Residue replacements in a nanobody modelled against a Thermoprotei transcriptional repressor

The target was a transcriptional repressor from Thermoprotei, possibly a single domain of it.

Target sequence: MEQSEYKKIIDVLKRKGHKITPQRLEIIRVILTERYKHPSLDEILNKVRQRVETVSFSTLYSTIMMLEELNMLKTFEHGGRMRVEADTSPHINIIDTETGKVIDLYDEKLIKEIINKIRSKIGKDVNKLMVNVIVY

Starting nanobody (VHH) sequence: QVQLVESGGGLVQAGGSLRLSCAASGSTISSYLLGWYRQAPGKQRDFLAVISSSGKPYYADSVKGRFTISRDNAKNTAYLQMNSLKVEDTAVYYCAAMSPSTGEPDYWGQGTQVTVSS

In silico complex, binder last:
Amino acid sequence: MEQSEYKKIIDVLKRKGHKITPQRLEIIRVILTERYKHPSLDEILNKVRQRVETVSFSTLYSTIMMLEELNMLKTFEHGGRMRVEADTSPHINIIDTETGKVIDLYDEKLIKEIINKIRSKIGKDVNKLMVNVIVY
Amino acid sequence: QVQLVESGGGLVQAGGSLRLSCAASGSTISSYLLGWYRQAPGKQRDFLAVISSSGKPYYADSVKGRFTISRDNAKNTAYLQMNSLKVEDTAVYYCAAMSPSTGEPDYWGQGTQVTVSS
């Protein structure tokens, strides 16, 4: 459930010595609530400000970068915007360039096959690999 | 404690370019997020750009494609390359250093004036 993931993230931040502020709590809540929409940083900020009006962009950006460094989310560029992928379960993002929609494909066998082939060609740690498929 | 000093401001004609520097002293800034802001007379301070400790940049829409933020941790310095300047870019430009633990600016520079003439 999202609430248990929320607590897990907060516990990790505490163990790493990061401050737990109302601003960061709301940022994390919005990221988890909106994760299947792959929101841009601007969209996250707008949502966060609905409940914590004073959140600055710098607070949002630093929180996003901190969570990415901890491997709790990934960022990617789409449509000239930095977007957040907070679903860390294995999947492929399919970006439909006509509609701008992002569709998640969950197929564990296919994903393992793709990752193994990519790993053999680039020799990189698959735990840090993000695969986006762009459909024209 | 960190002290930040901006330089590189001045008068430039519209369409021109300037490069701003932000030199840090007192301690290293390698672990800080670095940002650039500006403030025109009578207006609030506007966010322009930020760069993470690992060099990942993010830009406000108003400057995307025209401004480039960078950092050189060995020189303890951040930069803002400003191209295709417009009269509307006239402002005092500030750099800021933000601790990742707080997520808010801990230190600000004194500012450097940029004036873009038509």

The site centred on the target helix running from F57 to E69, flanked by K19, R24, L41, D42, T75, R81 and M82. Numbering was sequential along each chain and followed no antibody scheme. Structures and binding outcomes alike came from computation, and nothing was measured. Each design was built on and compared with the working design, the best so far. Replacements were always in the binder.

Design 1. The replacements were V to W at position 50 and G to D at position 103. V50 had touched target Y61, and the G103 backbone had hydrogen-bonded to target T59. The binder was predicted to bind about as before, and the starting design was kept. W50 also reached target F57, and D103 formed a salt bridge with target R24. Losses elsewhere, including the S101 backbone bond to target K19, may have offset these additions.

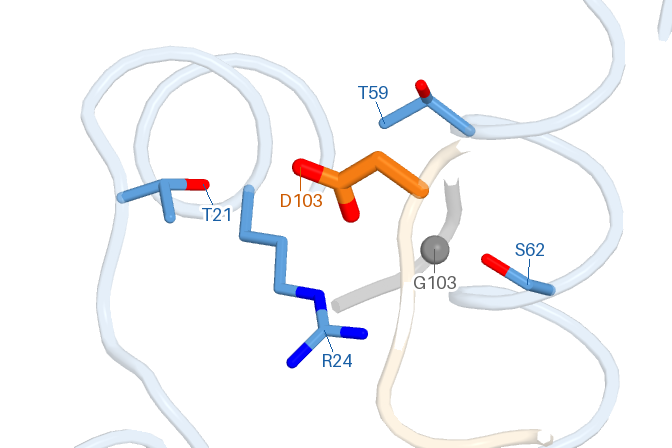
G to D at position 103 near target R24 and T59, with the old side chain gray, the new one orange and target residues blue. Here and below, any dashes link polar atoms that lie close in one sampled model; a bond that most other predictions lack is treated as absent in the text.

Design 2. The replacements were P to E at position 57 and P to W at position 105. P57 had grazed target Y61 and M82, and P105 target S58. The variant lost predicted affinity and was dropped. It could not be placed reliably, so contacts offered no explanation, although the rigid prolines may have supported the loop shapes.

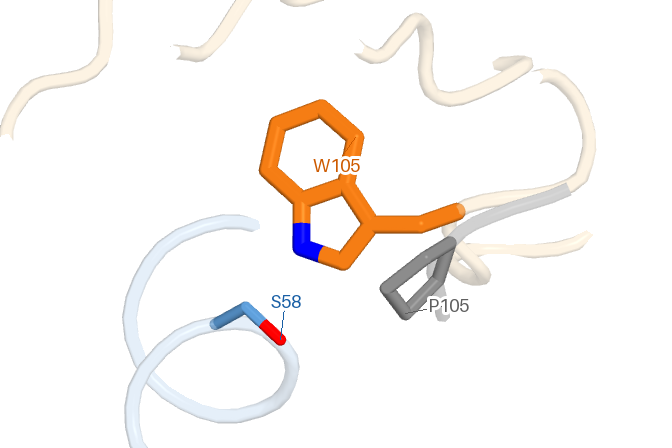
P to W at position 105, beside target S58.

Design 3. The replacements were L to F at position 33 and S to V at position 52. L33 had rested against target Y61 and S62, and S52 against target M65. The computed consequence for complex formation was a loss, and the pair was discarded. Its placement was uncertain, leaving crowding against the helix as only a possible cause.

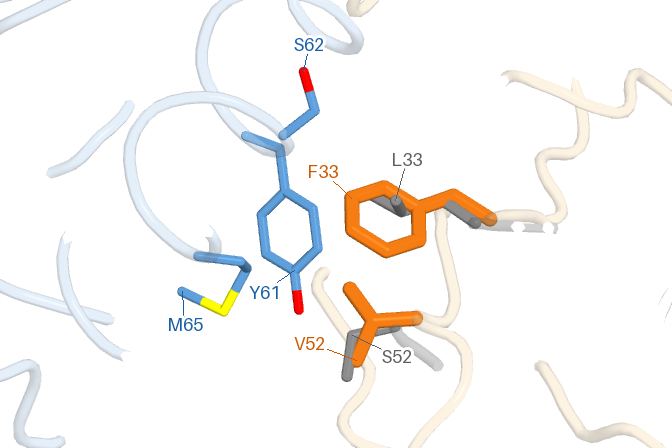
L to F at position 33 and S to V at position 52, with target Y61, S62 and M65.

Design 4. The replacements were L to Q at position 33, next to target Y61 and S62, and K to F at position 56. K56 had formed a salt bridge with target E68, hydrogen-bonded to target T75 and Y61, and touched target M65 and M82. The pair weakened predicted affinity and was not kept. No dependable complex emerged, but phenylalanine could not have supplied lysine's charge or side-chain hydrogen bonding.

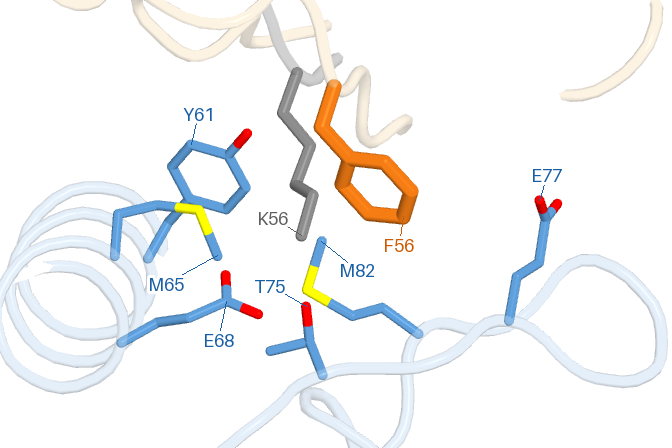
K to F at position 56, with target M65, E68 and T75.

Design 5. The replacements were V to I at position 50, beside target Y61, and Y to W at position 58. Y58 had touched target L41, F57, Y61 and M82 and hydrogen-bonded to target D42. The change was strongly affinity-enhancing in the model, and this became the working design. I50 added contact with target S58, while W58 gained target L60 and gave up M82 and the D42 hydrogen bond. The larger nonpolar side chains probably filled this mostly hydrophobic surface better, though neither was tested alone.

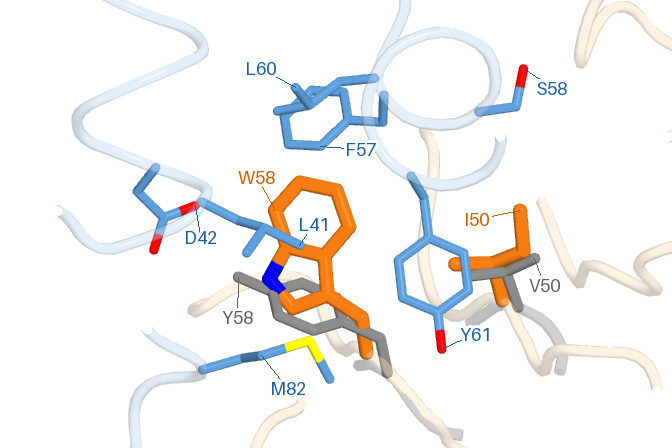
Y to W at position 58 and V to I at position 50, with target L41, F57, S58, L60 and Y61.

Design 6. The replacements were L to Y at position 33, against target Y61 and S62, and K to G at position 56, which had engaged target Y61, M65, E68, T75 and M82. The binder was expected to bind less readily, and both were rejected. Y33 reached target M65, but G56 retained only the backbone bond to target Y61. Loss of the lysine's contacts probably contributed, as may the lost CDR3 contacts of M98 and P100.

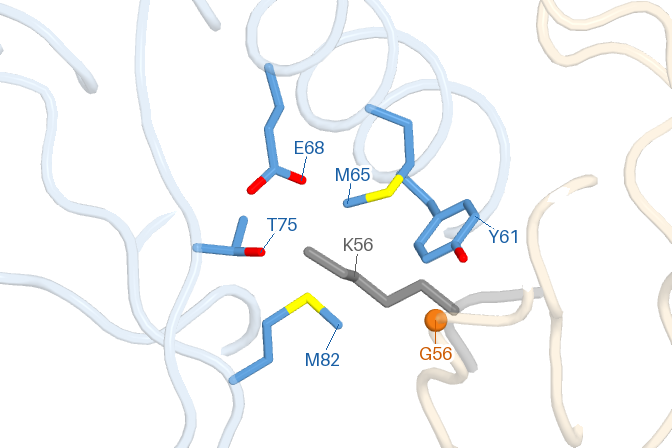
K to G at position 56, with target Y61, E68 and T75.

Design 7. The replacements were M to I at position 98, which had touched target S58, and P to K at position 100, whose backbone had bonded to target R24. The variant gained predicted affinity and became the working design. Both contacts persisted, and the G103 backbone regained a hydrogen bond to target T59 that design 5 had lost. CDR3 may have settled better, but the contacts did not reveal which replacement mattered.

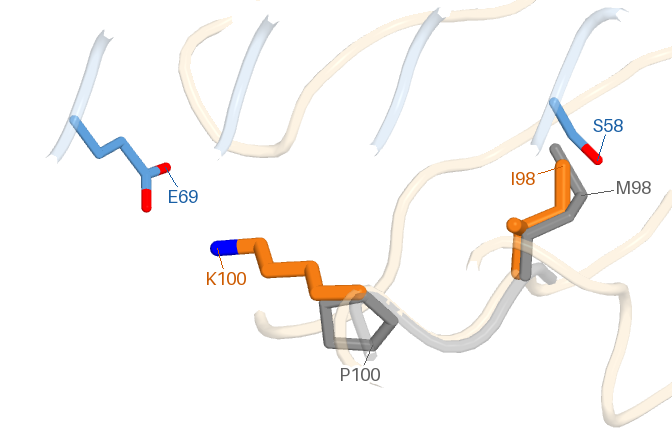
P to K at position 100 and M to I at position 98, with target S58 and E69.

Design 8. The replacements were T to I at position 102, which had touched target K19, and G to D at position 103, whose backbone had bonded to target S58 and T59. The modelled result was a large loss in binding, and the pair was dropped. The binder sat differently, with I102 against target F57 and D103 paired with target R81 but near the like-charged D42. Aspartate had been tolerated in design 1, so I102 or the earlier replacements probably played a part.

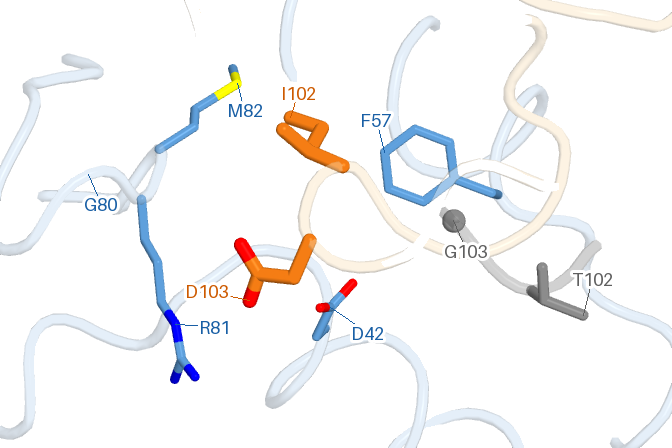
G to D at position 103 and T to I at position 102 near target D42, F57 and R81, with the old binder laid onto the new pose.

Design 9. The replacements were S to M at position 52, against target Y61 and M65, and G to L at position 103, bonded to target S58 and T59. They sharply weakened predicted affinity and were discarded. The binding arrangement was unresolved, though added bulk at either close approach to the helix could have interfered.

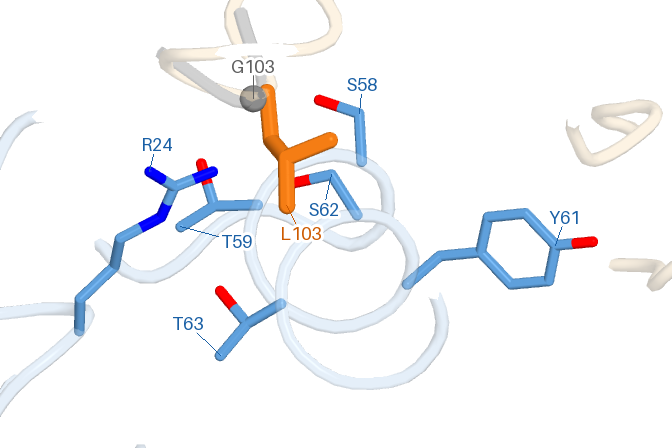
G to L at position 103, laid onto the earlier pose beside target R24, S58 and T59.

Design 10. The replacements were W to V at position 58, which had covered target L41, D42, F57, L60 and Y61, and T to Y at position 102, beside target K19. The change was strongly affinity-reducing in the model and was not kept. Y102 still touched target K19, whereas V58 gained target M82 but lost L41, D42 and L60. Valine was probably too small for this patch.

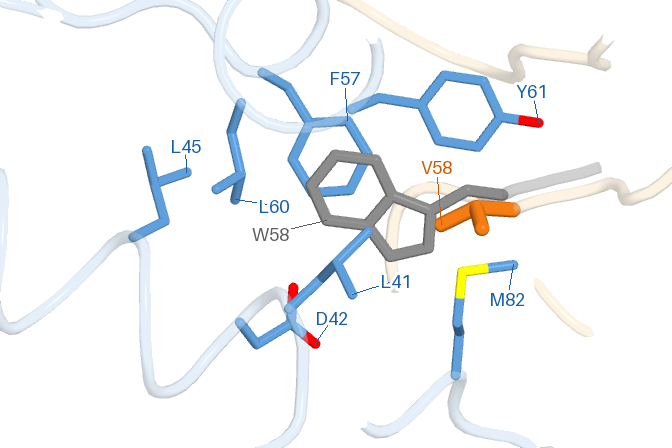
W to V at position 58, with target L41, F57, L60 and Y61.

Design 11. The replacements were W to R at position 58, on the patch around target F57, and T to V at position 102, beside target K19. The binder was predicted to bind far less readily, and both were rejected. No trustworthy placement was obtained, but a charged side chain would plausibly be costly among target L41, F57 and L60.

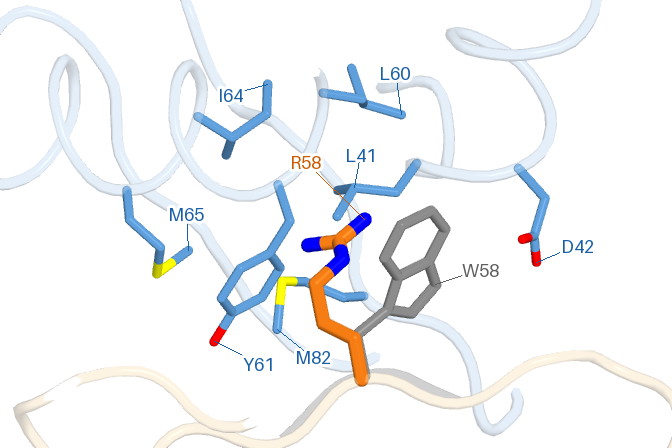
W to R at position 58, laid onto the earlier pose beside target L41, D42, L60 and Y61.

Design 12. The replacements were L to F at position 33 and S to V at position 52, now on the updated working design. L33 had touched target Y61 and S62, and S52 target Y61 and M65. The variant lost much of its predicted affinity and was dropped. Those contacts survived, F33 added target M65, and V52 gained a backbone bond to target Y61. The contacts therefore did not explain the loss.

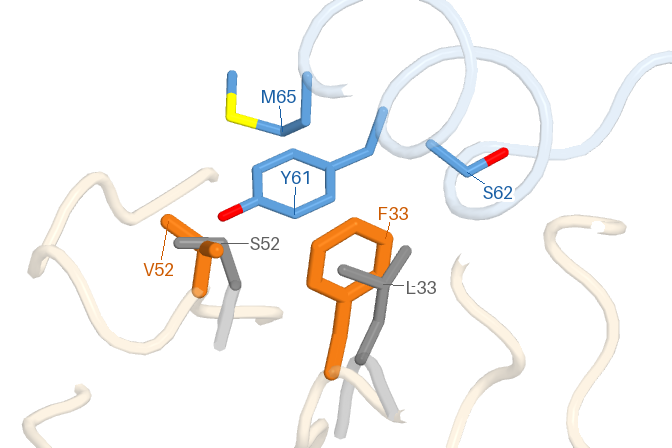
L to F at position 33 and S to V at position 52, facing target Y61, S62 and M65.

Design 13. The replacements were I to V at position 50, against target S58 and Y61, and E to I at position 104, hydrogen-bonded to target S56 and T59. The computed effect on complex formation was a loss, and the pair was discarded. V50 no longer reached target S58, and I104 made no stable contact. Reduced packing and missing hydrogen bonds could each have contributed.

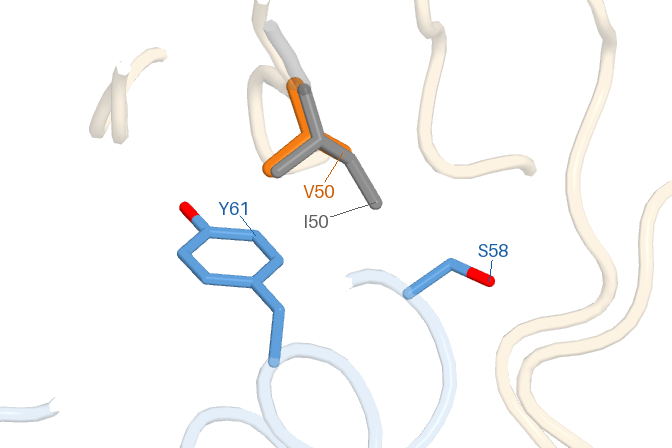
I to V at position 50, with target S58 and Y61.

Design 14. The replacements were I to L at position 50, which had touched target S58 and Y61, and E to Q at position 104, bonded to target S56 and T59. They weakened predicted affinity and were not kept. L50 retained its contacts and added target F57, while Q104 bonded only to target T59. This suggested a role for the glutamate carboxylate, although leucine's different shape could also have mattered.

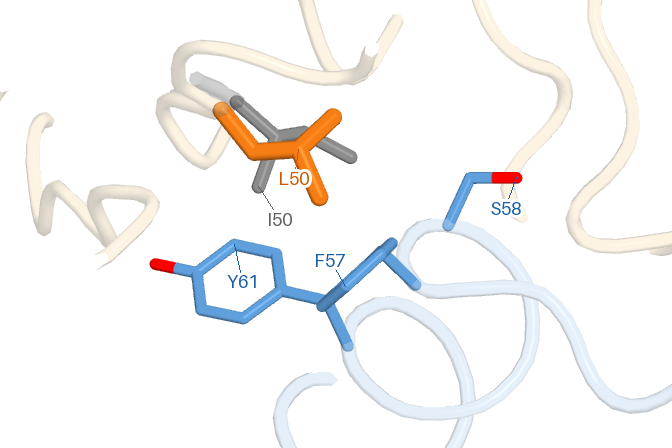
I to L at position 50, with target F57, S58 and Y61.

Design 15. The replacements were L to N at position 33, against target Y61 and S62, and T to S at position 102, against target K19. The change was about affinity-neutral in the model, so the working design stood. N33 hydrogen-bonded to target S62, perhaps compensating for lost packing, and S102 only brushed target R24 and T59. Both positions apparently tolerated small polar residues.

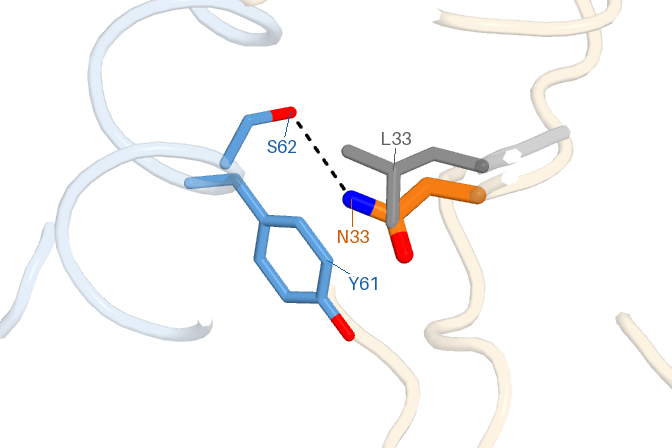
L to N at position 33, with target Y61 and S62.

Design 16. The replacements were S to Y at position 52, beside target Y61 and M65, and W to S at position 58, on the patch around target F57. The binder was expected to bind much less readily, and both were rejected. Its position on the target was uncertain. Serine probably left the patch uncovered, and tyrosine may have crowded the helix.

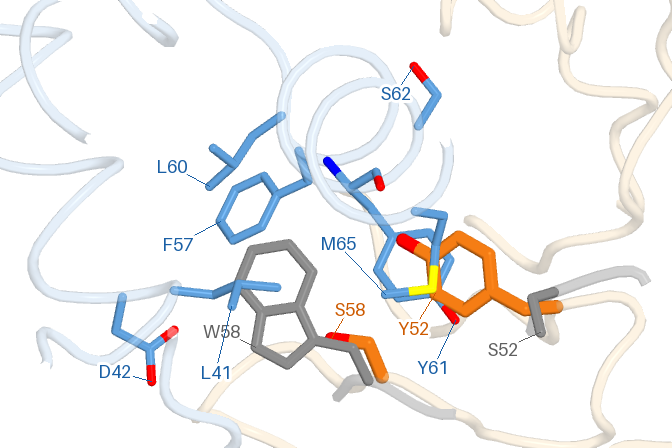
W to S at position 58 and S to Y at position 52, laid onto the earlier pose beside target F57, Y61 and M65.

Design 17. The replacements were L to M at position 34, which had no lasting target contact, and W to Y at position 58, which had covered target L41, D42, F57, L60 and Y61. The variant roughly kept its predicted affinity and did not displace the working design. M34 made no steady contact either, and Y58 touched target L41, F57, Y61 and M82. Either aromatic ring apparently sufficed, hinting that I50 had mattered in design 5.

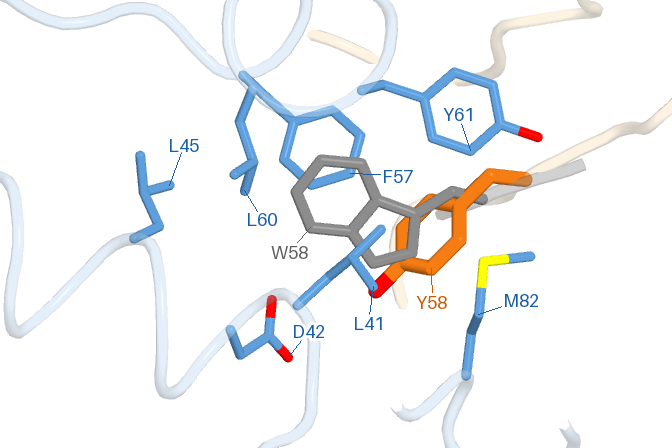
W to Y at position 58, with target L41, F57, Y61 and M82.

Design 18. The replacements were I to V at position 50, against target S58 and Y61, and E to L at position 104, bonded to target S56 and T59. The modelled result was a large loss in binding, and the pair was dropped. V50 lost target S58, and L104 merely grazed target T59, unable to replace glutamate's hydrogen bonds. Design 13 differed only in having I104, and the contacts did not explain why leucine fared worse.

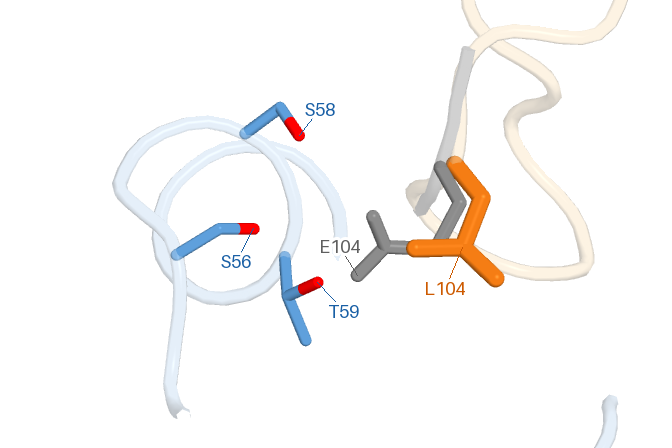
E to L at position 104, with target S56, S58 and T59.

Design 7 was the best overall, carrying I50, W58, I98 and K100. Its interface was modelled with confidence, and its predicted binding was far better than that of the starting design.

Final sequence: QVQLVESGGGLVQAGGSLRLSCAASGSTISSYLLGWYRQAPGKQRDFLAIISSSGKPWYADSVKGRFTISRDNAKNTAYLQMNSLKVEDTAVYYCAAISKSTGEPDYWGQGTQVTVSS

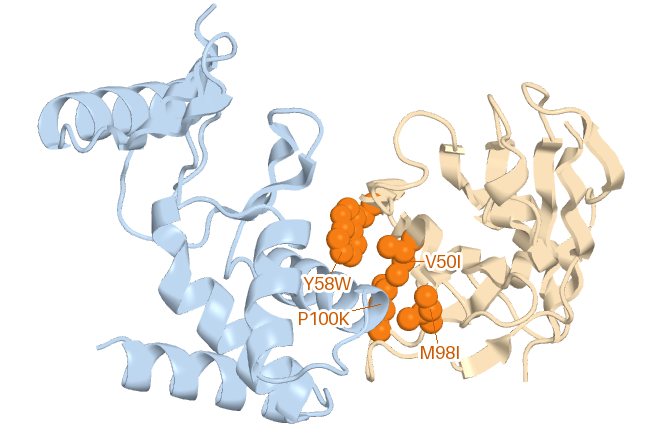
The whole final complex, with the target pale blue, the binder pale orange and side chains differing from the start as orange spheres.

Because replacements came in pairs, the preferences at single positions remained inferences. The predictions favored a binder that covered target L41, F57, L60 and Y61 with an aromatic residue, W or Y, at position 58, supported by isoleucine at 50 and the untested framework F47. Around this core they favored lysine at 56 for target E68 and T75, and glutamate at 104 for target S56 and T59. In CDR3 they also favored I98 together with K100, a small polar residue at 102, and glycine at 103, with backbone hydrogen bonds to target K19, R24, S58 and T59.

The predictions disfavored designs with small or charged residues at binder position 58, anything larger than serine at 52, aromatics at 33, nonpolar residues at 102 or 104, or loss of K56 or the prolines at 57 and 105. Additional contacts alone did not reliably improve predicted binding.